The target is an FCD domain-containing protein from unclassified Streptomyces.

Target sequence: MALPSAEDVAELDSLRGALEDLAVRQVIARASDEDLASLAKTADMMERAVDAHEMVRCDIAFHDAVFAAAGHQRLADAWDGIRCQVHLFLLTRIGLTTEGYLDCIPREHRELVAALRARDTEAALELFATHRRHAVEVVVGATDLG
Starting binder sequence: MSESELERKLRQIRHFSKDLSLAVVVVINRYLKSLKGEGDYSEKEAIRSFEDIGEQVEEFIKQILQ

This is the structural model for those sequences.
Amino acid sequence: MALPSAEDVAELDSLRGALEDLAVRQVIARASDEDLASLAKTADMMERAVDAHEMVRCDIAFHDAVFAAAGHQRLADAWDGIRCQVHLFLLTRIGLTTEGYLDCIPREHRELVAALRARDTEAALELFATHRRHAVEVVVGATDLG
Amino acid sequence: MSESELERKLRQIRHFSKDLSLAVVVVINRYLKSLKGEGDYSEKEAIRSFEDIGEQVEEFIKQILQ
């Protein structure tokens, strides 16, 4: 039974990153303040998550909402194409460790939302990238378990 | 379904199977460590993890059959 290599994980991450970068730009350029408020409510659901599994579901739902707010149908279709793989990636991440996860993820999403509401493209892109990097580093370490 | 379309789907399935294998092994290893007194991972938590993983298998199959 084959496991993903560090390169396989990096390929998923780089594709996710490219899609998220475009989504962030579209949201900042096009989403109404009402759309951004709705997105903020999705992030607020994470404050009520009682365990890491619920947090992962909320995390995926937040990203679904970001892609929806981008108003770019082909981008949403592309996200749908990798969504299951990203969800599995996050399940792998929490399976490796949940230390600090419940405390960190809601804060990170509040920061992402604040950058989007400020329409600060550079801050938002950097925050989304940093958010991805932490999980990638955890999982890439695990690909050495084989 | 054309042959090139089938080939693309088979490659997607192969990538997904690798991702799935890691997710499952991580859960198994964490639970086995817990049985040896290393960590705090219950049978209930492991079952929940397998259930969430299974949901993604079902979603992936729907995606592939489109």
């Amino acid at each position: 039974m084959a496991l993903p290599s560090a390169e396989d994980v990096a390929e998923l991450d780089s594709l996710r990153g490219a899609l998220e970068d475009l989504a962030v730009r579209q949201v900042i350029a096009r989403a109404s303040d009402e759309d951004l408020a709705s997105l903020a409510k999705t992030a607020d659901m994470m404050e009520r998550a009682v365990d890491a599994h619920e947090m992962v579901r909320c995390d995926i739902a937040f990203h679904d909402a970001v892609f929806a707010a981008a108003g770019h149908q082909r981008l949403a279709d592309a996200w749908d194409g990798i969504r299951c793989q990203v969800h599995l990636f996050l399940l792998t991440r929490i399976g490796l460790t949940t230390e600090g996860y419940l405390d960190c993820i809601p804060r990170e999403h509040r920061e992402l939302v604040a950058a989007l509401r400020a329409r600060d493209t550079e801050a938002a892109l950097e925050l989304f990238a940093t958010h991805r990097r932490h999980a990638v580093e955890v999982v890439v370490g695990a690909t050495d378990l084989g | 379904m054309s042959e090139s379309e089938l080939e693309r789907k088979l490659r997607q399935i192969r990538h997904f199977s690798k991702d799935l294998s890691l997710a499952v092994v991580v859960v198994i290893n964490r639970y086995l460590k817990s049985l040896k007194g290393e960590g705090d991972y219950s049978e209930k938590e492991a079952i929940r993890s397998f259930e969430d993983i299974g949901e993604q298998v079902e979603e992936f199959i729907k995606q592939i059959l489109q």

Every structure and every binding outcome below was computed from models of the binder and target together; none was measured.

**Trial 1: L20Q/Q56N**

The starting design served as the first reference. Leu20, in the binder's helix 1, made only slight contact with target Leu88. Gln56, in helix 2, hydrogen-bonded to target His87 and lay against His87 and Leu88. The double substitution was a far poorer predicted binder, so the reference stood. The model did not place either new side chain reliably, so the contacts cannot explain the drop. One possibility is that Asn56, shorter than Gln, no longer reached His87.

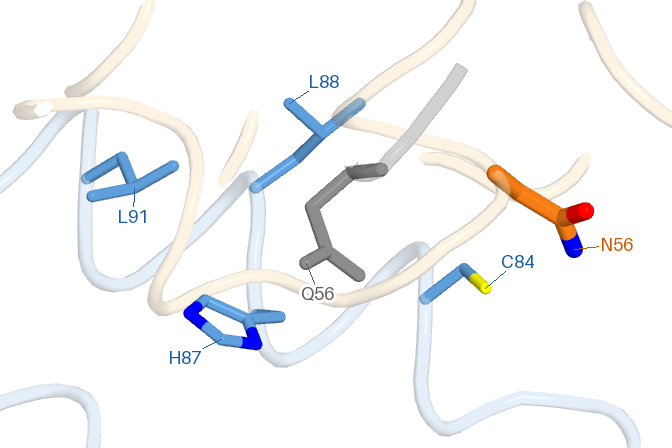
Close-up of Q56N laid onto the earlier design's pose, with the old side chain in gray, the new one in orange and target residues Cys84, His87, Leu88 and Leu91 in blue. Each close-up shows one of several predicted models, with close polar atoms joined by dashes; only those that persist from model to model count as bonds in the text.

**Trial 2: V26A/S49A**

In helix 1, Val26 sat against target Gly95 and Leu96. In helix 2, Ser49 hydrogen-bonded to target His53. Together the substitutions were predicted to weaken binding, and the reference was kept. Ala26 held its two contacts and added Thr92, but Ala49 only grazed His53. Elsewhere, Asp19 of the binder gained contact with Gln85 and Leu88, and the backbone of Ala23 hydrogen-bonded to Thr92, while Lys18 lost Ala2 and Leu3 and Ser21 lost Met1. The likely reason is size: both new side chains were smaller and could cover less of the target.

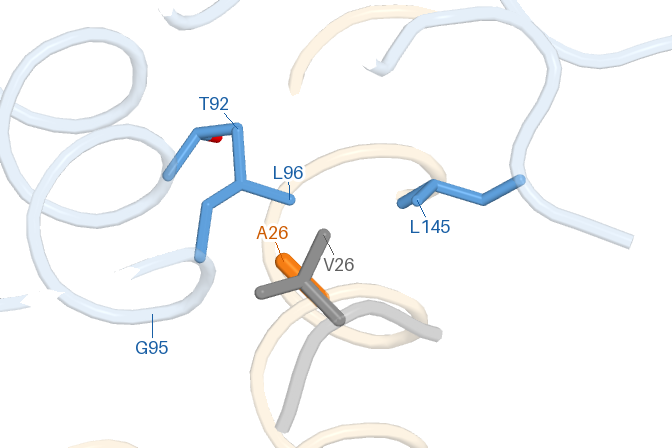
Close-up of V26A beside target residues Thr92, Gly95, Leu96 and Leu145.

**Trial 3: A23S/E55Q**

Ala23, in helix 1, lightly touched target Leu88 and Thr92. Glu55, in helix 2, formed a salt bridge with target Arg57. The pair scored below the reference in silico and was not carried forward. Ser23 kept the same light contacts, whereas Gln55 had no steady contact with the target. The loss probably reflects charge, since neutral Gln cannot form a salt bridge with Arg57, although the trial did not test the two substitutions separately.

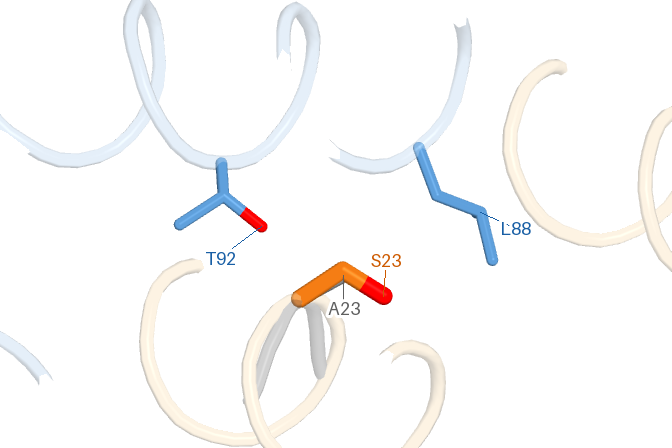
Close-up of A23S beside target residues Leu88 and Thr92.

**Trial 4: L20M/R30T**

Leu20 again made slight contact with target Leu88. Arg30, further along helix 1, used its side chain to hydrogen-bond to the backbone of target Ile94. This variant was expected to reduce affinity by a large margin, leaving the reference in place. Neither replacement was modelled in a dependable position. Thr is much shorter than Arg and may not have reached Ile94, but without a reliable pose this remains a guess.

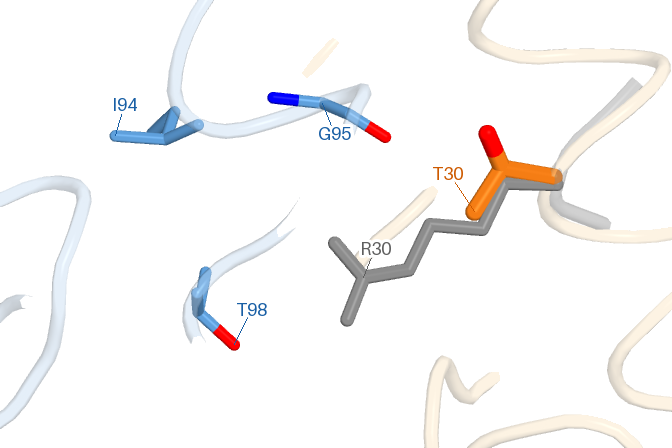
Close-up of R30T laid onto the earlier design's pose, with target residues Ile94, Gly95 and Thr98.

**Trial 5: V26L/E55Q**

Two positions seen before were changed together: Val26, against target Gly95 and Leu96, and Glu55, paired with target Arg57. In silico, the variant underperformed the reference by a wide margin and was dropped. Leu26 actually touched more of the target, adding Thr92 and Thr143, and the backbone of Ser49 hydrogen-bonded to His53. Gln55, however, made only weak contact with Arg57. The lost charge pairing may have outweighed the added nonpolar contact.

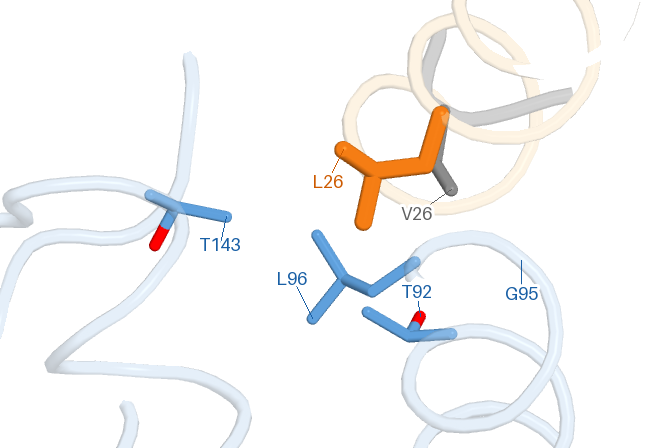
Close-up of V26L beside target residues Thr92, Gly95, Leu96 and Thr143.

**Trial 6: L22F/I53N**

Leu22, in helix 1, rested against target Pro4 and Thr92, and Ile53, in helix 2, against target Leu88. The combination was a much poorer predicted binder, and the reference was unchanged. No trustworthy placement emerged for Phe22 or Asn53. A plausible cause is polarity: Asn is a poor partner for the nonpolar side chain of Leu88. The effect of the larger Phe22 cannot be separated from it.

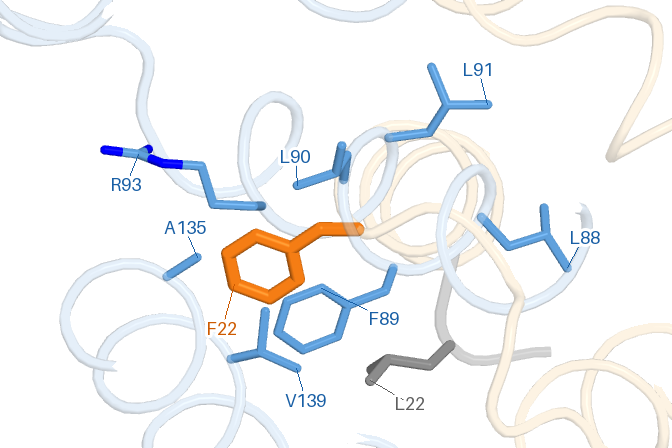
Close-up of L22F laid onto the earlier design's pose, with target residues Leu88, Phe89, Leu90, Leu91, Arg93, Ala135 and Val139.

**Trial 7: S21A/D52P**

Ser21, in helix 1, sat against target Met1, and Asp52, in helix 2, against target Leu91. With both replaced, the design outperformed the reference in silico and became the new reference. Ala21 only brushed target Ala2 and Leu3, while Pro52 kept Leu91 and added His53. Three contacts disappeared: Arg30 with the Ile94 backbone, Arg48 with His53, and the Ser49 hydrogen bond to His53. The contacts therefore do not explain the improvement.

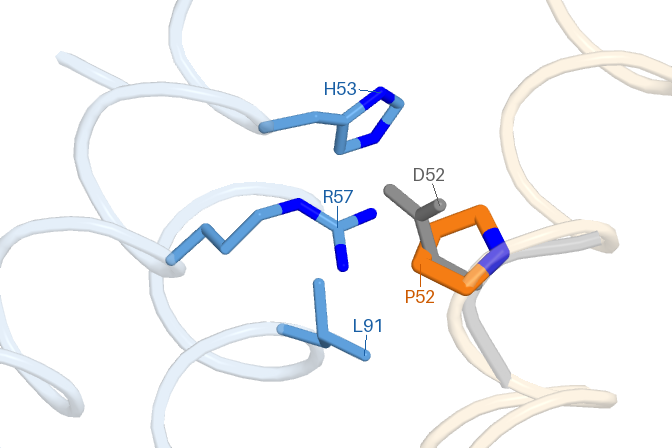
Close-up of D52P beside target residues His53, Arg57 and Leu91.

**Trial 8: V26L/E55I**

In the new reference, Val26 still lay against target Gly95 and Leu96, and Glu55 still formed its salt bridge with target Arg57. The variant was predicted to bind far more weakly, so the reference from Trial 7 stayed. Neither Leu26 nor Ile55 was positioned with confidence. Ile carries no charge, and the loss of a partner for Arg57 is a reasonable, though unproven, explanation.

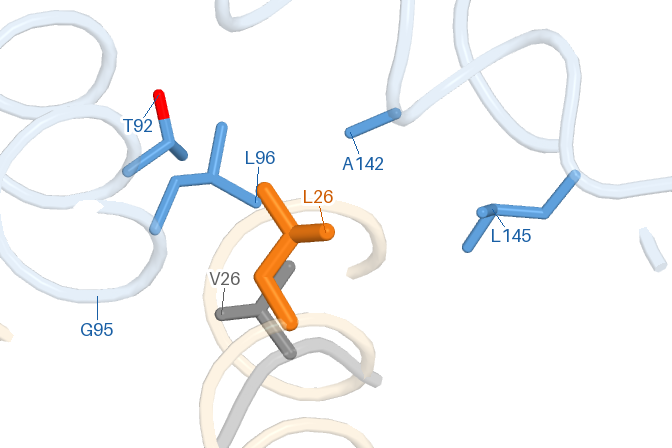
Close-up of V26L beside target residues Thr92, Gly95, Leu96, Ala142 and Leu145.

**Trial 9: N29L/R48Y**

Asn29, in helix 1, had no steady contact with the target, and Arg48, in helix 2, made only slight contact with target His53. Replacing both gave a design that scored far below the reference in silico, and it was set aside. The new side chains had no reliable modelled position. Because the old residues did so little at the interface, the contacts offer no explanation for so large a drop.

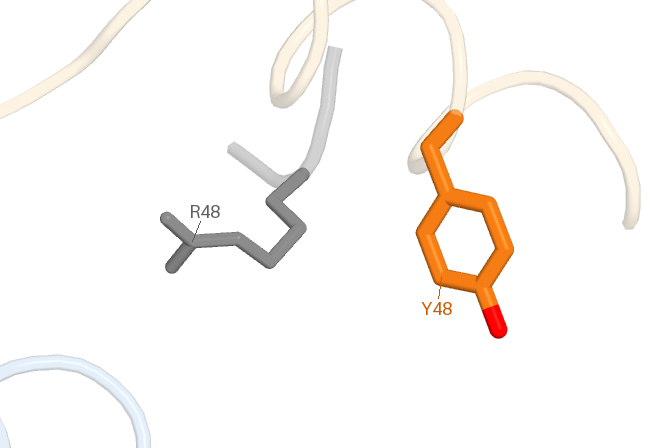
Close-up of R48Y laid onto the earlier design's pose, where no target residue is close enough to be drawn.

**Trial 10: A21Y/P52G**

Both positions changed in Trial 7 were changed again. Ala21 lightly touched target Ala2 and Leu3, and Pro52 lay against target His53 and Leu91. The variant was a poorer predicted binder, and the reference was retained. Tyr21 reached Leu3 and Pro4, the Arg30 side chain hydrogen-bonded to the backbones of Ile94 and Gly95, and Arg48 contacted Asp51. Against this, Lys18 lost Ala2 and Leu3, Leu22 lost Pro4, and Gly52 only skimmed Leu91. Gly has no side chain to cover His53 and Leu91, which may have contributed.

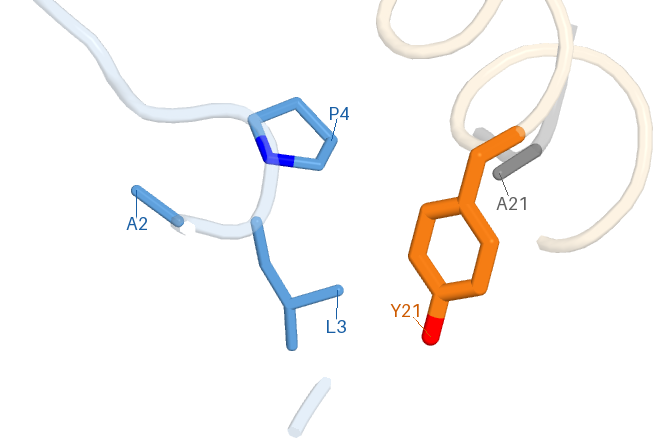
Close-up of A21Y beside target residues Ala2, Leu3 and Pro4.

**Trial 11: D19M/L22M**

Asp19, in helix 1, made marginal contact with target Pro4, Gln85, Leu88 and Thr92. One turn along, Leu22 rested on Pro4 and Thr92. The double substitution was expected to enhance affinity, and it replaced the reference. Met19 settled against Pro4, Leu12, Gln85, Leu88 and Phe89, while Met22 kept its contacts and added Thr143. The Ala23 backbone also hydrogen-bonded to Thr92, and Val25 met Leu3. A long nonpolar side chain probably suits this largely nonpolar patch better than a charged Asp does.

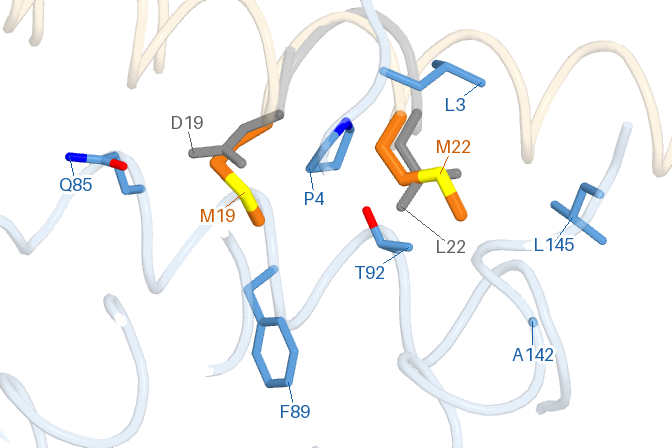
Close-up of L22M and D19M beside target residues Leu3, Pro4, Gln85, Phe89, Thr92, Ala142 and Leu145.

**Trial 12: M22N/P52Y**

Met22 touched target Pro4, Thr92 and Thr143, and Pro52 touched target His53 and Leu91. Changing both was predicted to weaken binding greatly, and the reference held. Tyr52 gained contacts, lying against His53, Arg57 and Leu91 and hydrogen-bonding to Glu54. Arg48 formed a salt bridge with Glu54, Ser49 met His53, and Arg30 regained the Ile94 backbone. Lys18 lost Leu3, and Asn22 kept only Pro4. Asn is shorter and more polar than Met, so the lost coverage in helix 1 is the likelier weakness.

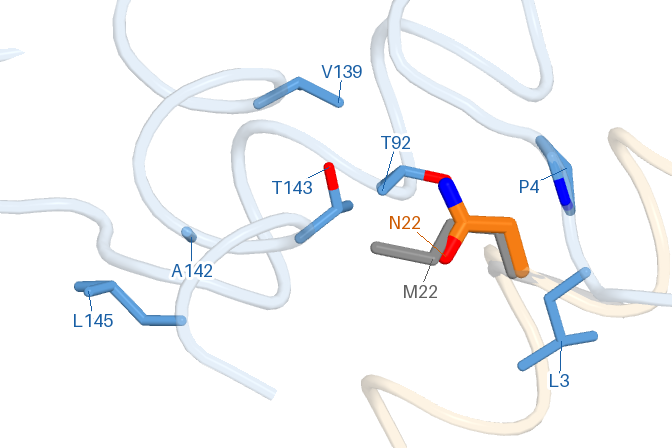
Close-up of M22N beside target residues Leu3, Pro4, Thr92, Val139, Ala142, Thr143 and Leu145.

**Trial 13: A21G/I53N**

In the current reference, Ala21 contacted target Met1 and Ile53 contacted target Leu88. The variant was a far poorer predicted binder and was not adopted. Neither Gly21 nor Asn53 could be placed with any certainty. As in Trial 6, polar Asn replaced a nonpolar partner of Leu88, which is consistent with the drop but does not isolate its cause.

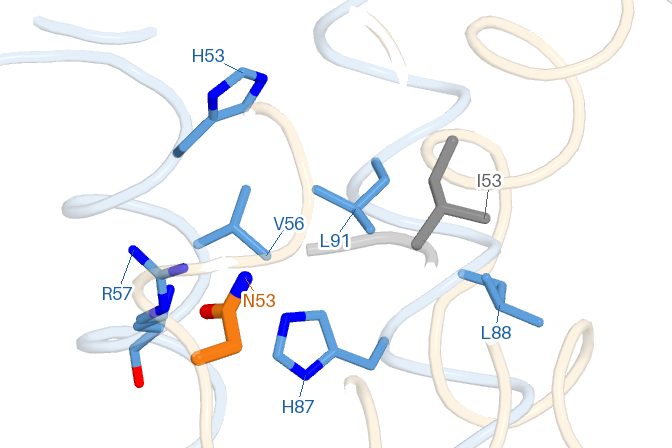
Close-up of I53N laid onto the earlier design's pose, with target residues His53, Val56, Arg57, His87, Leu88 and Leu91.

**Trial 14: F16P/A21G**

Phe16, near the start of the binder's contact surface in helix 1, lay against target Cys84 and Leu88. Ala21 touched target Met1. With both altered, affinity was expected to fall sharply, so the reference remained. Pro16 touched Gln85 instead of Cys84 and Leu88, and Gly21 made only faint contact with Met1 and Leu3. The loss of a large aromatic side chain from a nonpolar contact is the most economical explanation.

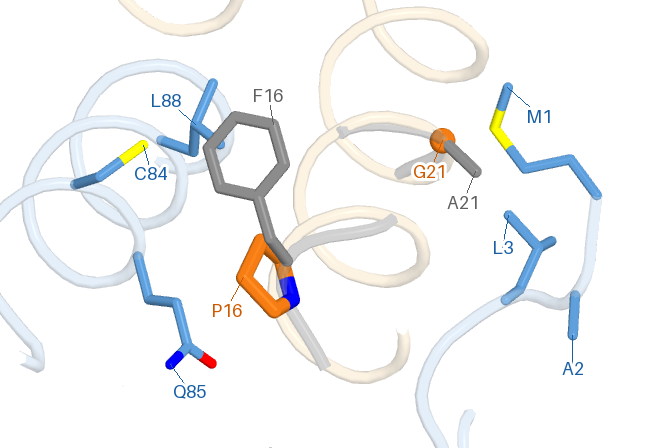
Close-up of F16P and A21G beside target residues Met1, Ala2, Leu3, Cys84, Gln85 and Leu88.

**Trial 15: Q56A/E59Y**

Gln56 hydrogen-bonded to target His87 and lay against His87 and Leu88. Glu59, one turn further along helix 2, just met target Cys84. The variant scored level with the reference in silico, and the reference was kept. Ala56 still touched His87 and Leu88 but lost the hydrogen bond, while Tyr59 covered Arg83 and Cys84, and Phe60 also reached Cys84. The larger contact from Tyr may have offset the missing hydrogen bond.

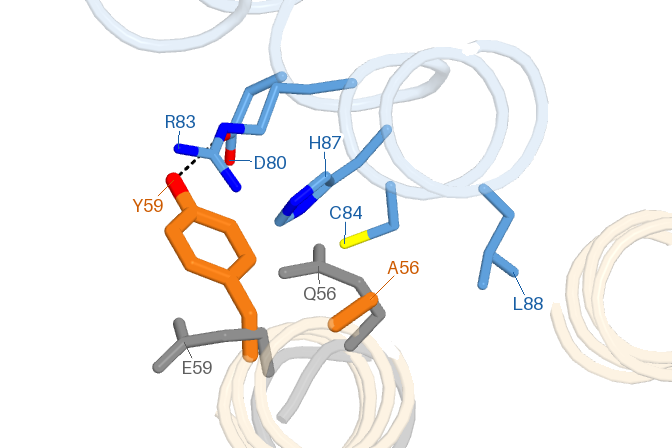
Close-up of Q56A and E59Y beside target residues Asp80, Arg83, Cys84, His87 and Leu88.

**Trial 16: S49I/P52D**

Ser49 made slight contact with target His53, and Pro52 rested on target His53 and Leu91. The second substitution restored the residue found at position 52 in the starting design. The pair was predicted to strengthen binding and became the new reference. Ile49 lay against His53. Asp52 formed a salt bridge with Arg57, hydrogen-bonded to His53 and His87, and touched both histidines and Leu91. Ala23 gained Leu88, Val26 gained Thr92 and Arg30 regained the Ile94 backbone, while Val25 lost Leu3. The negative charge beside Arg57 is a likely contributor.

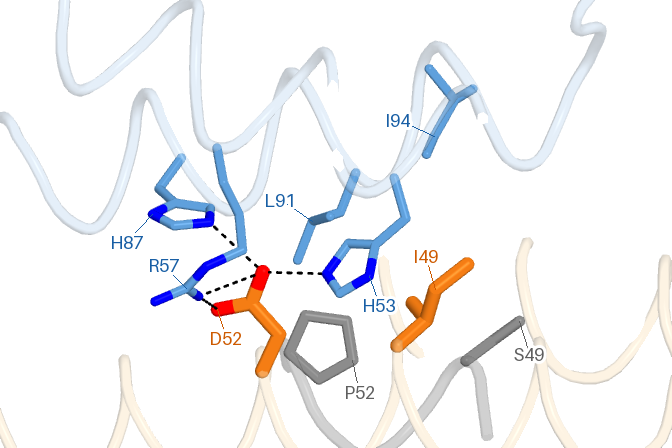
Close-up of P52D and S49I beside target residues His53, Arg57, His87, Leu91 and Ile94.

**Trial 17: M19T/V26Q**

Met19 contacted target Pro4, Leu12, Gln85, Leu88 and Phe89, and Val26 contacted target Thr92, Gly95 and Leu96. This variant was a much poorer predicted binder, and the reference did not change. Thr19 hydrogen-bonded to Gln85 and touched Leu88 but lost Pro4, Leu12 and Phe89. Gln26 kept all three of its neighbors. Phe16 lost Cys84, and Met22 lost Leu145. Thr is probably too small to fill the space Met had occupied.

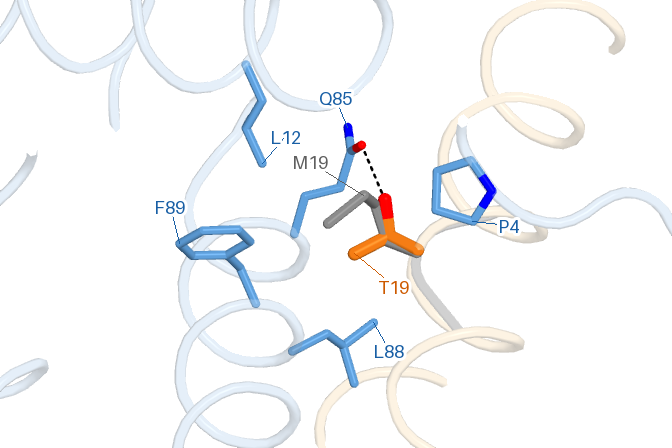
Close-up of M19T beside target residues Pro4, Leu12, Gln85, Leu88 and Phe89.

**Trial 18: E55H/Q63R**

Glu55 formed its salt bridge with target Arg57, and Gln63, near the end of helix 2, used its side chain to hydrogen-bond to the backbone of target Asp80. Together the substitutions were expected to reduce affinity, and the reference was retained. Arg63 kept the hydrogen bond and also lay against Asp80, but His55 had no steady contact. Lys18 lost Ala2 and Leu3, and Met22 lost Leu145. The missing negative charge opposite Arg57 is the simplest explanation.

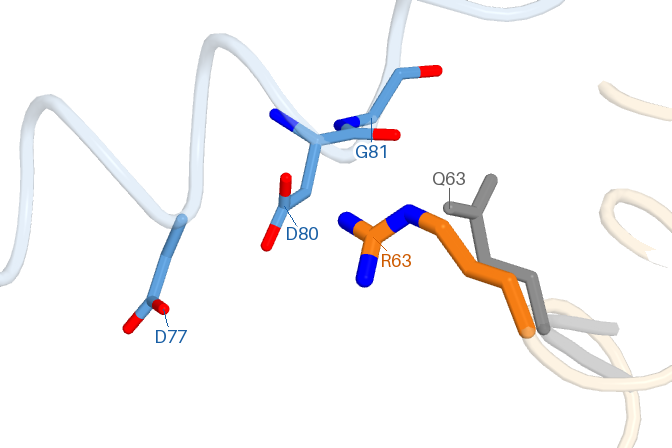
Close-up of Q63R beside target residues Asp77, Asp80 and Gly81.

**Trial 19: M19F/Q56E**

Met19 spanned target Pro4, Leu12, Gln85, Leu88 and Phe89, while Gln56 bonded to target His87 and lay against it and Leu88. The variant underperformed the reference in silico, which therefore stood. Phe19 kept every Met19 contact and added Asp8 and Val9. Glu56 formed a salt bridge with Arg83, kept its hydrogen bond to His87 and touched Cys84, but lost Leu88. Met22 exchanged Leu145 for Phe89, and Arg48 gained His53 and a salt bridge with Glu54. Asp52 lost His87, perhaps because a second acid now stood nearby; otherwise the contacts do not account for the result.

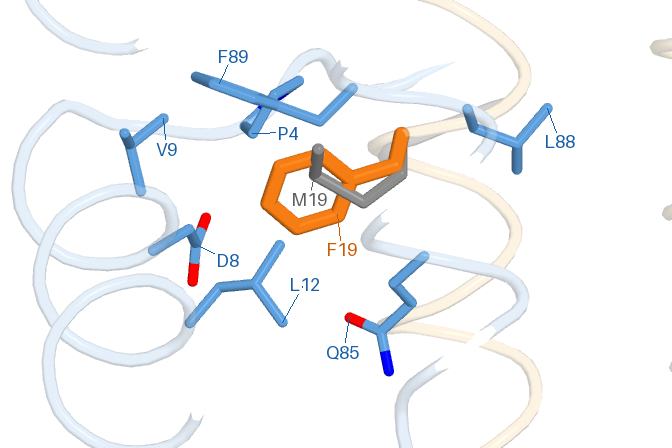
Close-up of M19F beside target residues Pro4, Asp8, Val9, Leu12, Gln85, Leu88 and Phe89.

**What this target wants from a binder**

The overall best was the design from Trial 16, a far better predicted binder than the starting design. It differs from the start by D19M, S21A, L22M and S49I.

Final binder sequence: MSESELERKLRQIRHFSKMLAMAVVVVINRYLKSLKGEGDYSEKEAIRIFEDIGEQVEEFIKQILQ

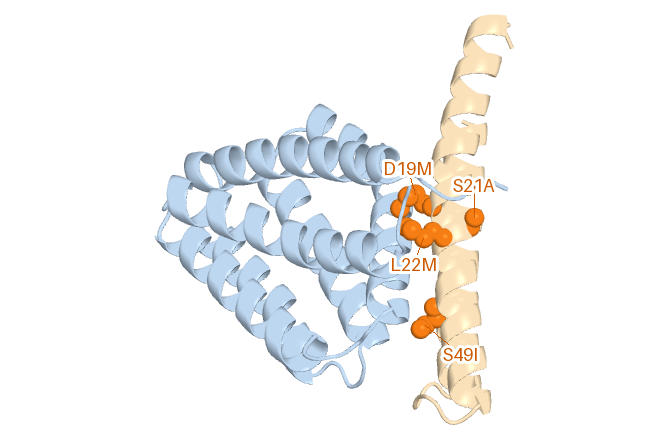
The whole final complex, with the target in pale blue, the binder in pale orange and the side chains that differ from the start as orange spheres.

Every trial changed two residues, so these lessons describe what the predictions favor, not proven single effects.

Helix 1 supplies a mainly nonpolar face. The predictions favor Phe16 against Cys84 and Leu88, and Met at 19 and 22, where the target offers Pro4, Leu12, Leu88, Phe89 and Thr92. At 19, Asp, Thr and Phe all appeared in lower-scoring designs, so more contact alone was not enough. Val26 suits the surface around Gly95 and Leu96; Ala, Leu and Gln there all accompanied losses. Ala is favored at 21 over Gly or Tyr.

Helix 2 combines charge with nonpolar contact. Glu55 faces Arg57, and Gln, Ile and His in its place always accompanied a loss. Asp52 can also engage Arg57, along with His53 and His87, though Pro52 featured in an earlier improvement. Ile53 should remain nonpolar against Leu88, since both designs with Asn fell sharply. Ile49 covers His53. Gln56 serves His87 well, but Ala was tolerated alongside Tyr59.

Some contacts deserve less certainty. Lys18, which pairs with Asp8, was never varied. Arg30 reaches the Ile94 backbone, yet one improved design lacked that bond.

Overall, the predictions advise against removing the acid opposite Arg57, placing short polar side chains against the nonpolar patch, or trimming the large residues that cover it.